Client: My target is a DUF4911 domain-containing protein from Desulfocapsaceae, possibly just one domain of it: MAVLKTQYLRISKDKFHYLKFILEGYDNLAILSSFDNNGVVVLRYPDGLSRELFELLESIAVDIGPGF

My starting nanobody is: QVQLQESGGGLVQAGGSLRLSCAASGGSVSTYIMGWFRQAPGKEREFVAASEHGDLSPYYADSVRGRFTISRDNAKNTVYLEMNSLKPEDTAVYYCAASRIVFLILLNEDGYDFWGQGTQVTVSS

This is the structural model for those sequences.
Amino acid sequence: MAVLKTQYLRISKDKFHYLKFILEGYDNLAILSSFDNNGVVVLRYPDGLSRELFELLESIAVDIGPGF
Amino acid sequence: QVQLQESGGGLVQAGGSLRLSCAASGGSVSTYIMGWFRQAPGKEREFVAASEHGDLSPYYADSVRGRFTISRDNAKNTVYLEMNSLKPEDTAVYYCAASRIVFLILLNEDGYDFWGQGTQVTVSS
Repeated sequence: MAVLKTQYLRISKDKFHYLKFILEGYDNLAILSSFDNNGVVVLRYPDGLSRELFELLESIAVDIGPGF
Repeated sequence: QVQLQESGGGLVQAGGSLRLSCAASGGSVSTYIMGWFRQAPGKEREFVAASEHGDLSPYYADSVRGRFTISRDNAKNTVYLEMNSLKPEDTAVYYCAASRIVFLILLNEDGYDFWGQGTQVTVSS
């Protein structure tokens, strides 16, 4: 039985749907939920996939981050 | 690899102020998202503040917003946490952390790659 972990992160307010689309393309590596006015989103993912998730986040950070 | 060393912890009365420092070596603070976490006895390590890359505003946990200020001094390769209006609930070991995932603010410890040893802050009533 997989243990689910939760990662909170702040992204650009207009990138929620983009991130959701990317995650769906990675076989729903993480389930994206919750979005607030500060751009804080919630990712829920299997514990065994932490490395894959953070590698993906690193690769797209500039595209989804809250600003430059 | 960057190494982090916290200092400035201690005992302070409620309502007081304290400034924590996090000196970095082996890498530049300017290339990381720098954050502060804290851990009270028997609790999980929790997010306190992060200094965003570039001109972005820092981000704070709700419990410290308005009381704590994170800043960095790239010339000294050091990050600070200025803590004001301290409460007994702020008692914890405070950790400095760095994440190589720049342009994102990660609010959990799992996103941070490098950690200091921690400095104890004790707020007495």

Where do they meet?

Consultant: Numbering each chain sequentially, rather than by an antibody scheme, the binder's CDR3 pairs with the target strand spanning T6 to R10 and lies against a helix bearing F54, L57, E58 and A61. CDR2 reaches target R10, V40 and P66. These structures and binding effects are computed, and only experiments could confirm them.

Client: What does binder mutation L104V do?

Consultant: L104 sits among target L9, L57, A61 and I64. With valine, the modelled interaction gets stronger, making this the running best. V104 keeps all those contacts except target L57, which binder I101 picks up. A shorter side chain may let the loop settle better.

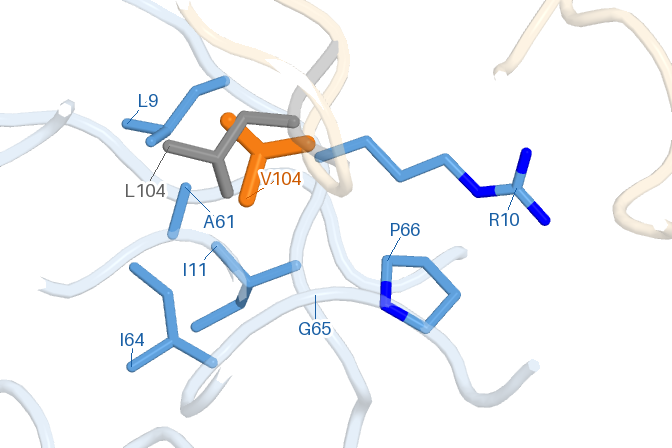
L104V is shown with the old side chain gray, the new one orange and target residues, including L9, A61 and I64, blue. Only one of the repeated predictions is pictured each time, with dashes for its possible hydrogen bonds; the text goes by what most predictions agree on, which may be fewer bonds.

Client: And S57A, in CDR2?

Consultant: Binder S57 only grazes target R10. The mutation is predicted to be neutral and is not kept. Alanine makes the same marginal contact, suggesting the hydroxyl adds little here.

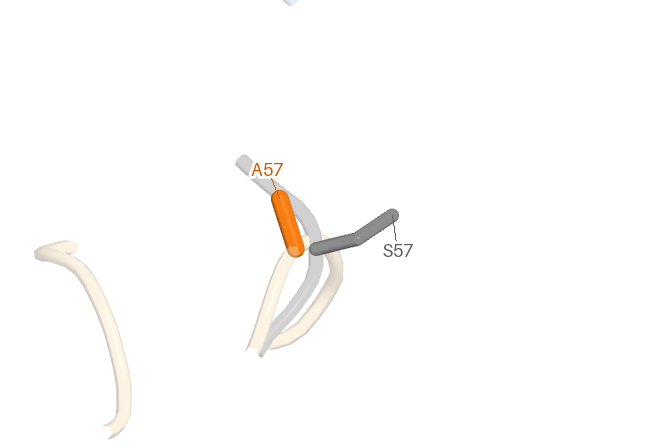
S57A is shown with no target residue near enough to draw.

Client: What about F103K?

Consultant: In the running best, F103 rests against target A61, V62 and F68. The calculation favors lysine, so it carries forward. K103 retains A61 and V62 but loses F68, while binder L56 leaves target G67. The contacts don't explain the gain.

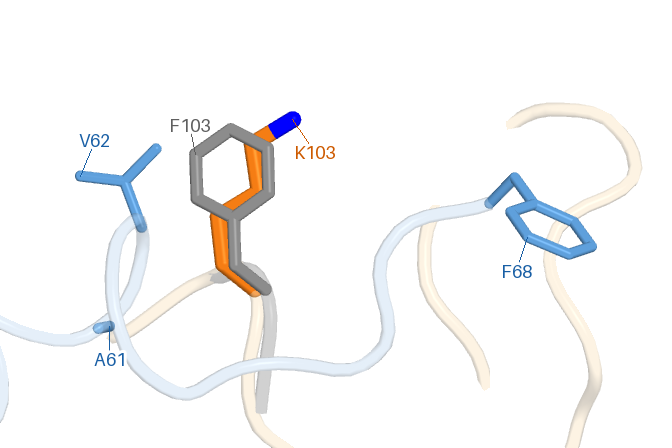
F103K appears beside target A61, V62 and F68.

Client: Suppose I101M and D110R come together?

Consultant: I101 touches target F54, L57 and E58; D110 contacts F54 and forms a salt bridge with target K5. This variant is more likely to bind, by the model, and becomes the running best.

M101 keeps L57 and E58. R110 still touches F54, now with a salt bridge to target D47 and a hydrogen bond to S50. Binder S57 and Y59 gain hydrogen bonds to target R10 and D36 respectively, K103 shifts from target A61 to G65, and L106 loses its packing against target L9. Arginine's reach and positive charge plausibly suit D47, but neither mutation can be credited alone.

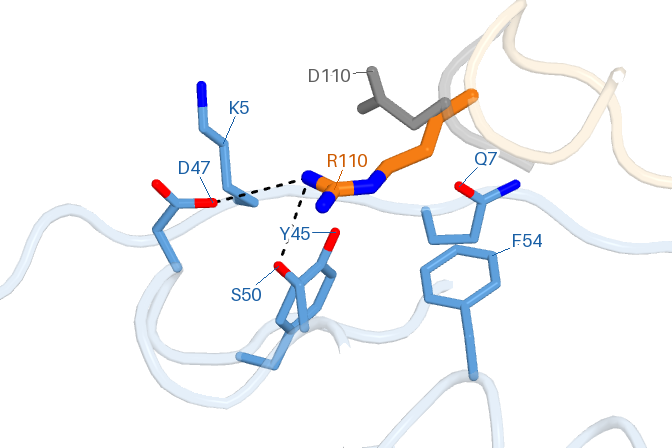
D110R is drawn with target K5, D47, S50 and F54.

Client: How does N108H fare?

Consultant: N108 hydrogen-bonds to target Q7 and to the backbone of T6 and Y8. Histidine is strongly disfavored by the calculation, so asparagine stays. No reliable binding arrangement emerges; the ring probably cannot reproduce the small amide's bonding geometry.

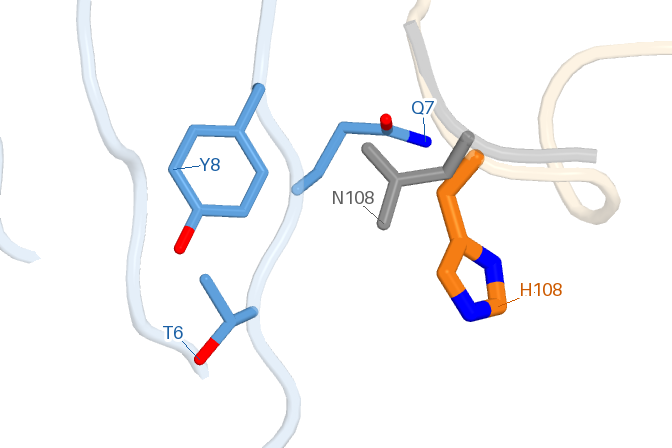
N108H is shown near target T6, Q7 and Y8.

Client: What happens with L107I?

Consultant: L107 pairs backbone to backbone with target Y8 and nestles against Y8 and V40. The modelled interaction gets much weaker, and leucine is retained. Isoleucine preserves those contacts and adds target L9, while R110 gains a hydrogen bond to target Y45. However, the CDR2 bonds to target R10 and D36 disappear. Branching next to the backbone may shift the binder, though the contacts don't clearly explain so large a drop.

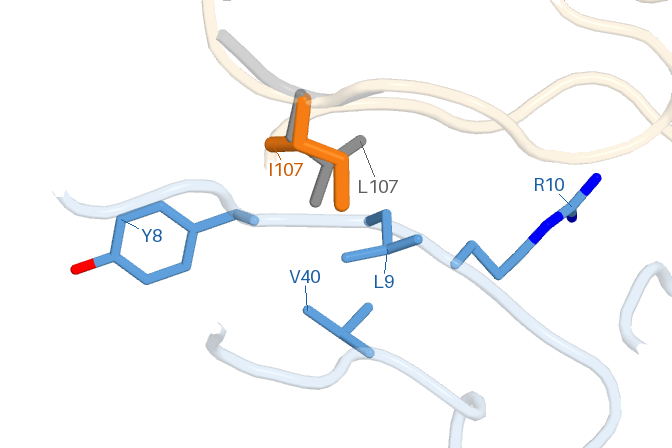
L107I appears with target Y8, L9, R10 and V40.

Client: And I105W?

Consultant: I105 lies against target R10, and their backbones share a hydrogen bond. Tryptophan is predicted to be highly deleterious and is dropped. The binder cannot be placed with confidence, perhaps because the bulky ring disrupts strand pairing.

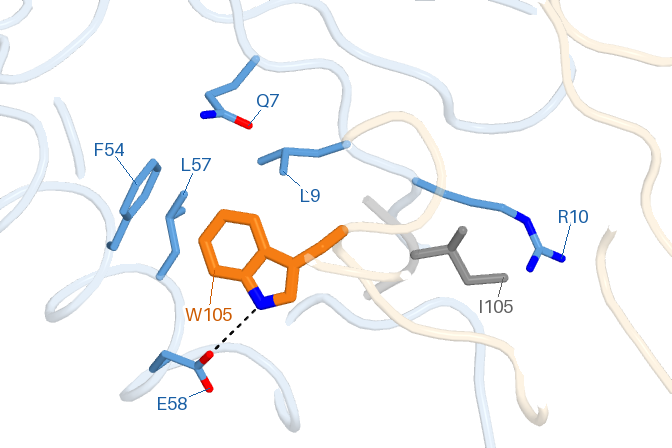
I105W is drawn among target L9, R10, F54 and L57.

Client: What does E52S change?

Consultant: Binder E52, in CDR2, only brushes target R10 and P66. The modelled interaction is essentially unchanged, and the running best stands. Serine makes no consistent target contact. K103 gains a hydrogen bond to the target's V62 backbone and R110 one to Y45, possibly offsetting lost CDR2 bonds to target R10 and D36.

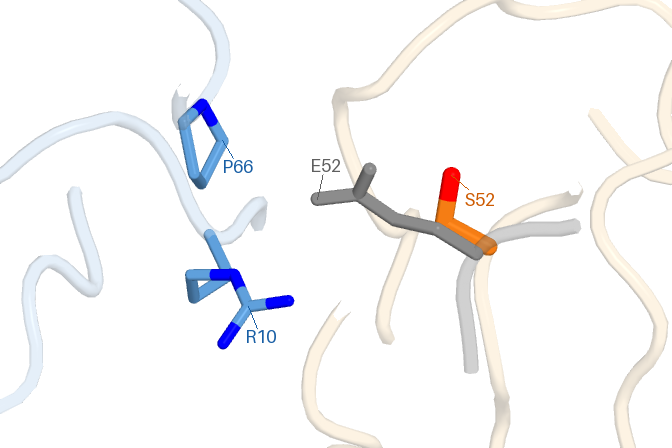
E52S is shown beside target R10 and P66.

Client: How about L106N?

Consultant: L106 now makes only glancing contact with target Q7, Y8, L9 and F54. Asparagine is predicted to be beneficial and joins the running best. It hydrogen-bonds to Q7 and fits against L9. R110 gains a backbone hydrogen bond to Q7, while N108 loses its Q7 bond and binder S57 loses a bond to target R10. An amide seems to use this partly polar spot better than a loosely packed leucine.

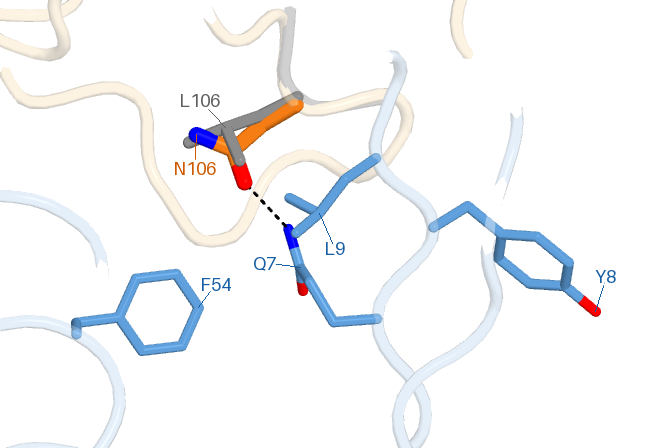
L106N appears with target Q7, Y8, L9 and F54.

Client: What follows from R110W?

Consultant: R110 engages target Q7, D47, S50 and F54. By the model, this variant is far less likely to bind, so arginine remains. Tryptophan keeps only F54, suggesting that aromatic packing cannot replace the salt bridge and hydrogen bonds.

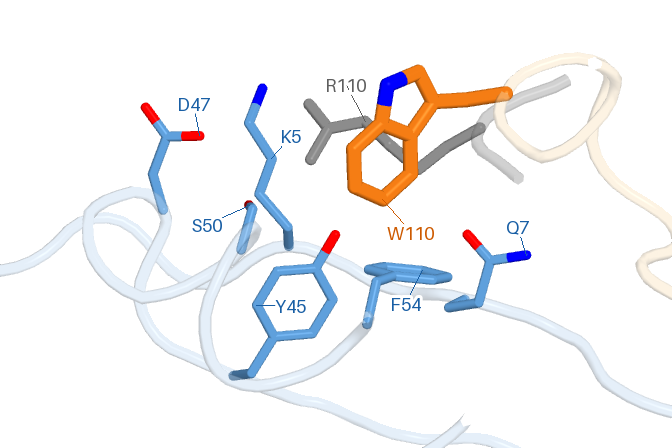
R110W is drawn near target Q7, D47, S50 and F54.

Client: And Y59R together with R110E?

Consultant: Binder Y59 leans on target R10 and V40, while R110 has the contacts just described. The calculation heavily disfavors the pair, and neither is kept. There is no dependable structure to inspect. Each could put like charges together, R59 near target R10 and E110 near D47, but their effects cannot be separated.

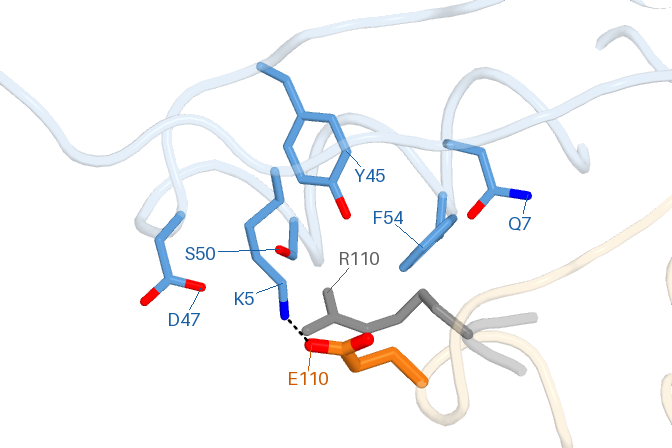
R110E is shown with target K5, D47, S50 and F54.

Client: What about N108I?

Consultant: N108 still touches target Q7 and bonds to the T6 and Y8 backbone. With isoleucine, the modelled interaction gets far weaker, leaving the running best unchanged. The binder's placement is uncertain. Isoleucine's side chain cannot hydrogen-bond, which, together with the histidine result, points to a need for the amide.

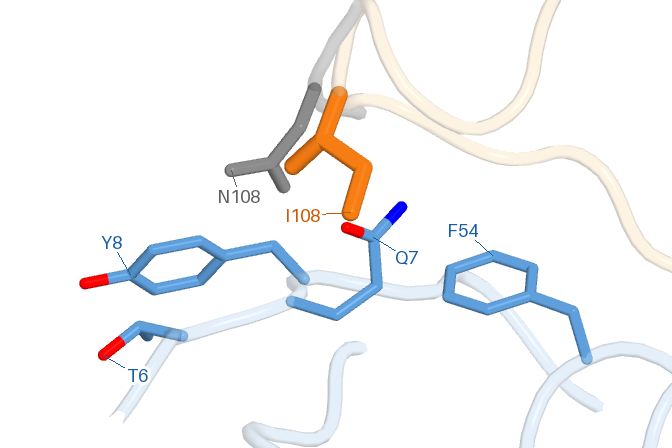
N108I is overlaid on the earlier design's pose, beside target T6, Q7 and Y8.

Client: How does binder S57L turn out?

Consultant: Here S57 has a backbone hydrogen bond to target R10. The calculation neither favors nor disfavors leucine, so serine stays. The bond survives and the new side chain reaches target P66. Since alanine is also predicted to be neutral, this side chain probably matters little.

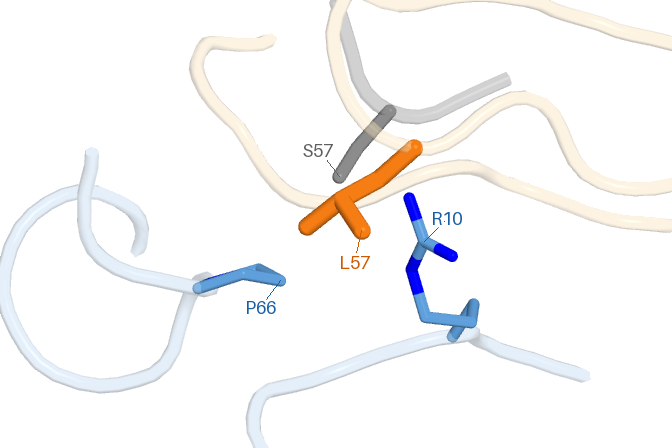
S57L appears next to target R10 and P66.

Client: And L107D?

Consultant: L107 covers target Y8 and V40 while pairing with the Y8 backbone. Aspartate is predicted to be severely deleterious and is set aside. No trustworthy complex results; burying a charge against that hydrophobic patch is probably costly.

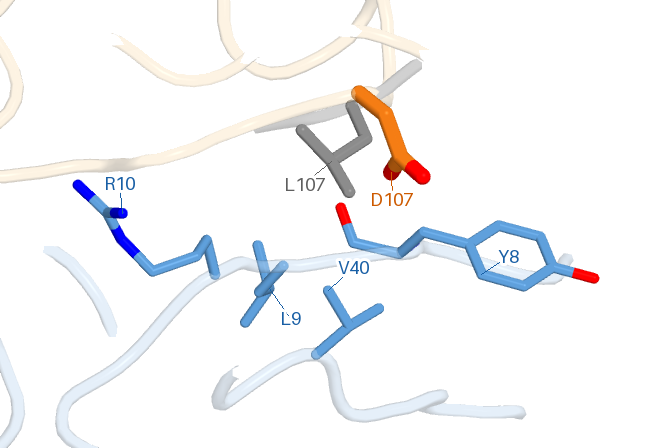
L107D is superimposed on the earlier design's pose, near target Y8 and V40.

Client: What about L107W?

Consultant: It replaces the same leucine against target Y8 and V40. Binding becomes much less likely, by the model, and leucine again stays. The pose is unresolved, but the ring may be too large. Alongside isoleucine and aspartate, this suggests that shape matters as well as hydrophobicity.

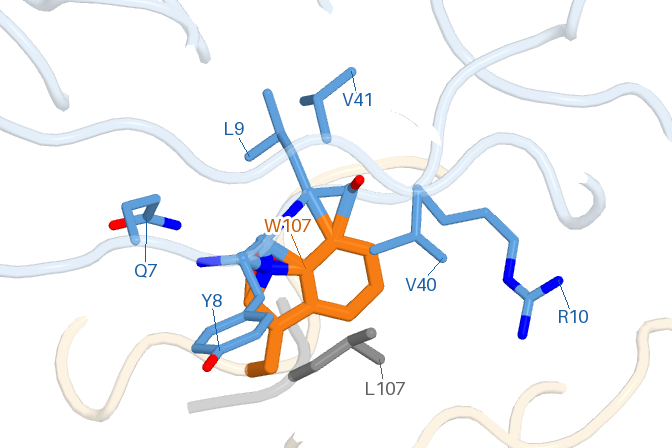
L107W is drawn with target Y8, R10, V40 and V41.

Client: What does G111F do?

Consultant: G111 just skims target F54. Phenylalanine is sharply disfavored by the calculation and is not adopted. No convincing arrangement is found. There may be no room for a ring, or the loop may need glycine's flexibility.

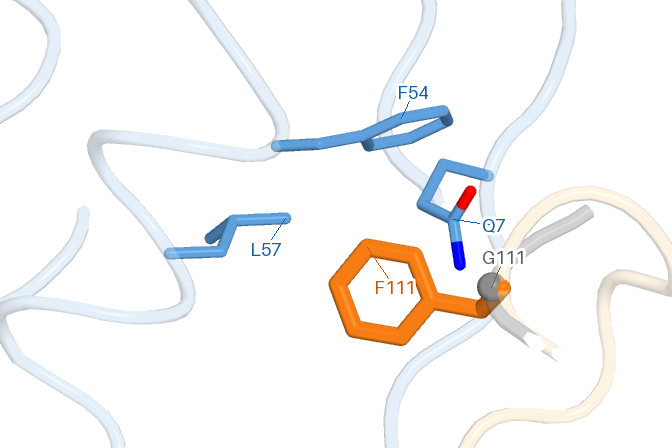
G111F is shown near target Q7, F54 and L57.

Client: Which design is best overall?

Consultant: The one carrying I101M, F103K, L104V, L106N and D110R. Its modelled interaction is much stronger than the starting design's, with moderate confidence in the predicted interface.

Its sequence is: QVQLQESGGGLVQAGGSLRLSCAASGGSVSTYIMGWFRQAPGKEREFVAASEHGDLSPYYADSVRGRFTISRDNAKNTVYLEMNSLKPEDTAVYYCAASRMVKVINLNERGYDFWGQGTQVTVSS

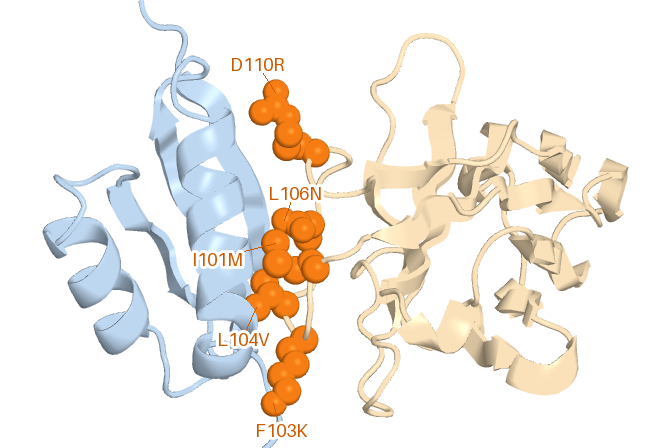
The final complex shows the target pale blue, the binder pale orange and side chains that differ from the start as orange spheres.

Client: So what does this target want from a binder?

Consultant: The predictions favor a CDR3 that pairs with the target strand, through the backbones of I105 and L107 against target R10 and Y8. They favor leucine at 107 over target Y8 and V40, and asparagines at 106 and 108 for target Q7 and the neighboring backbone. Compact V104 suits the hydrophobic patch around target L9, A61 and I64, and R110 suits target D47 and S50. M101 against the helix, K103 near target G65 and Y59 against target R10 and V40 complete the interface, though the separate contributions of M101 and Y59 are unknown.

Binder positions 52 and 57 tolerate the mutations tried. The predictions argue against large aromatics at 105, 107, 110 or 111, isoleucine or aspartate at 107, histidine or isoleucine at 108, and combining arginine at 59 with glutamate at 110.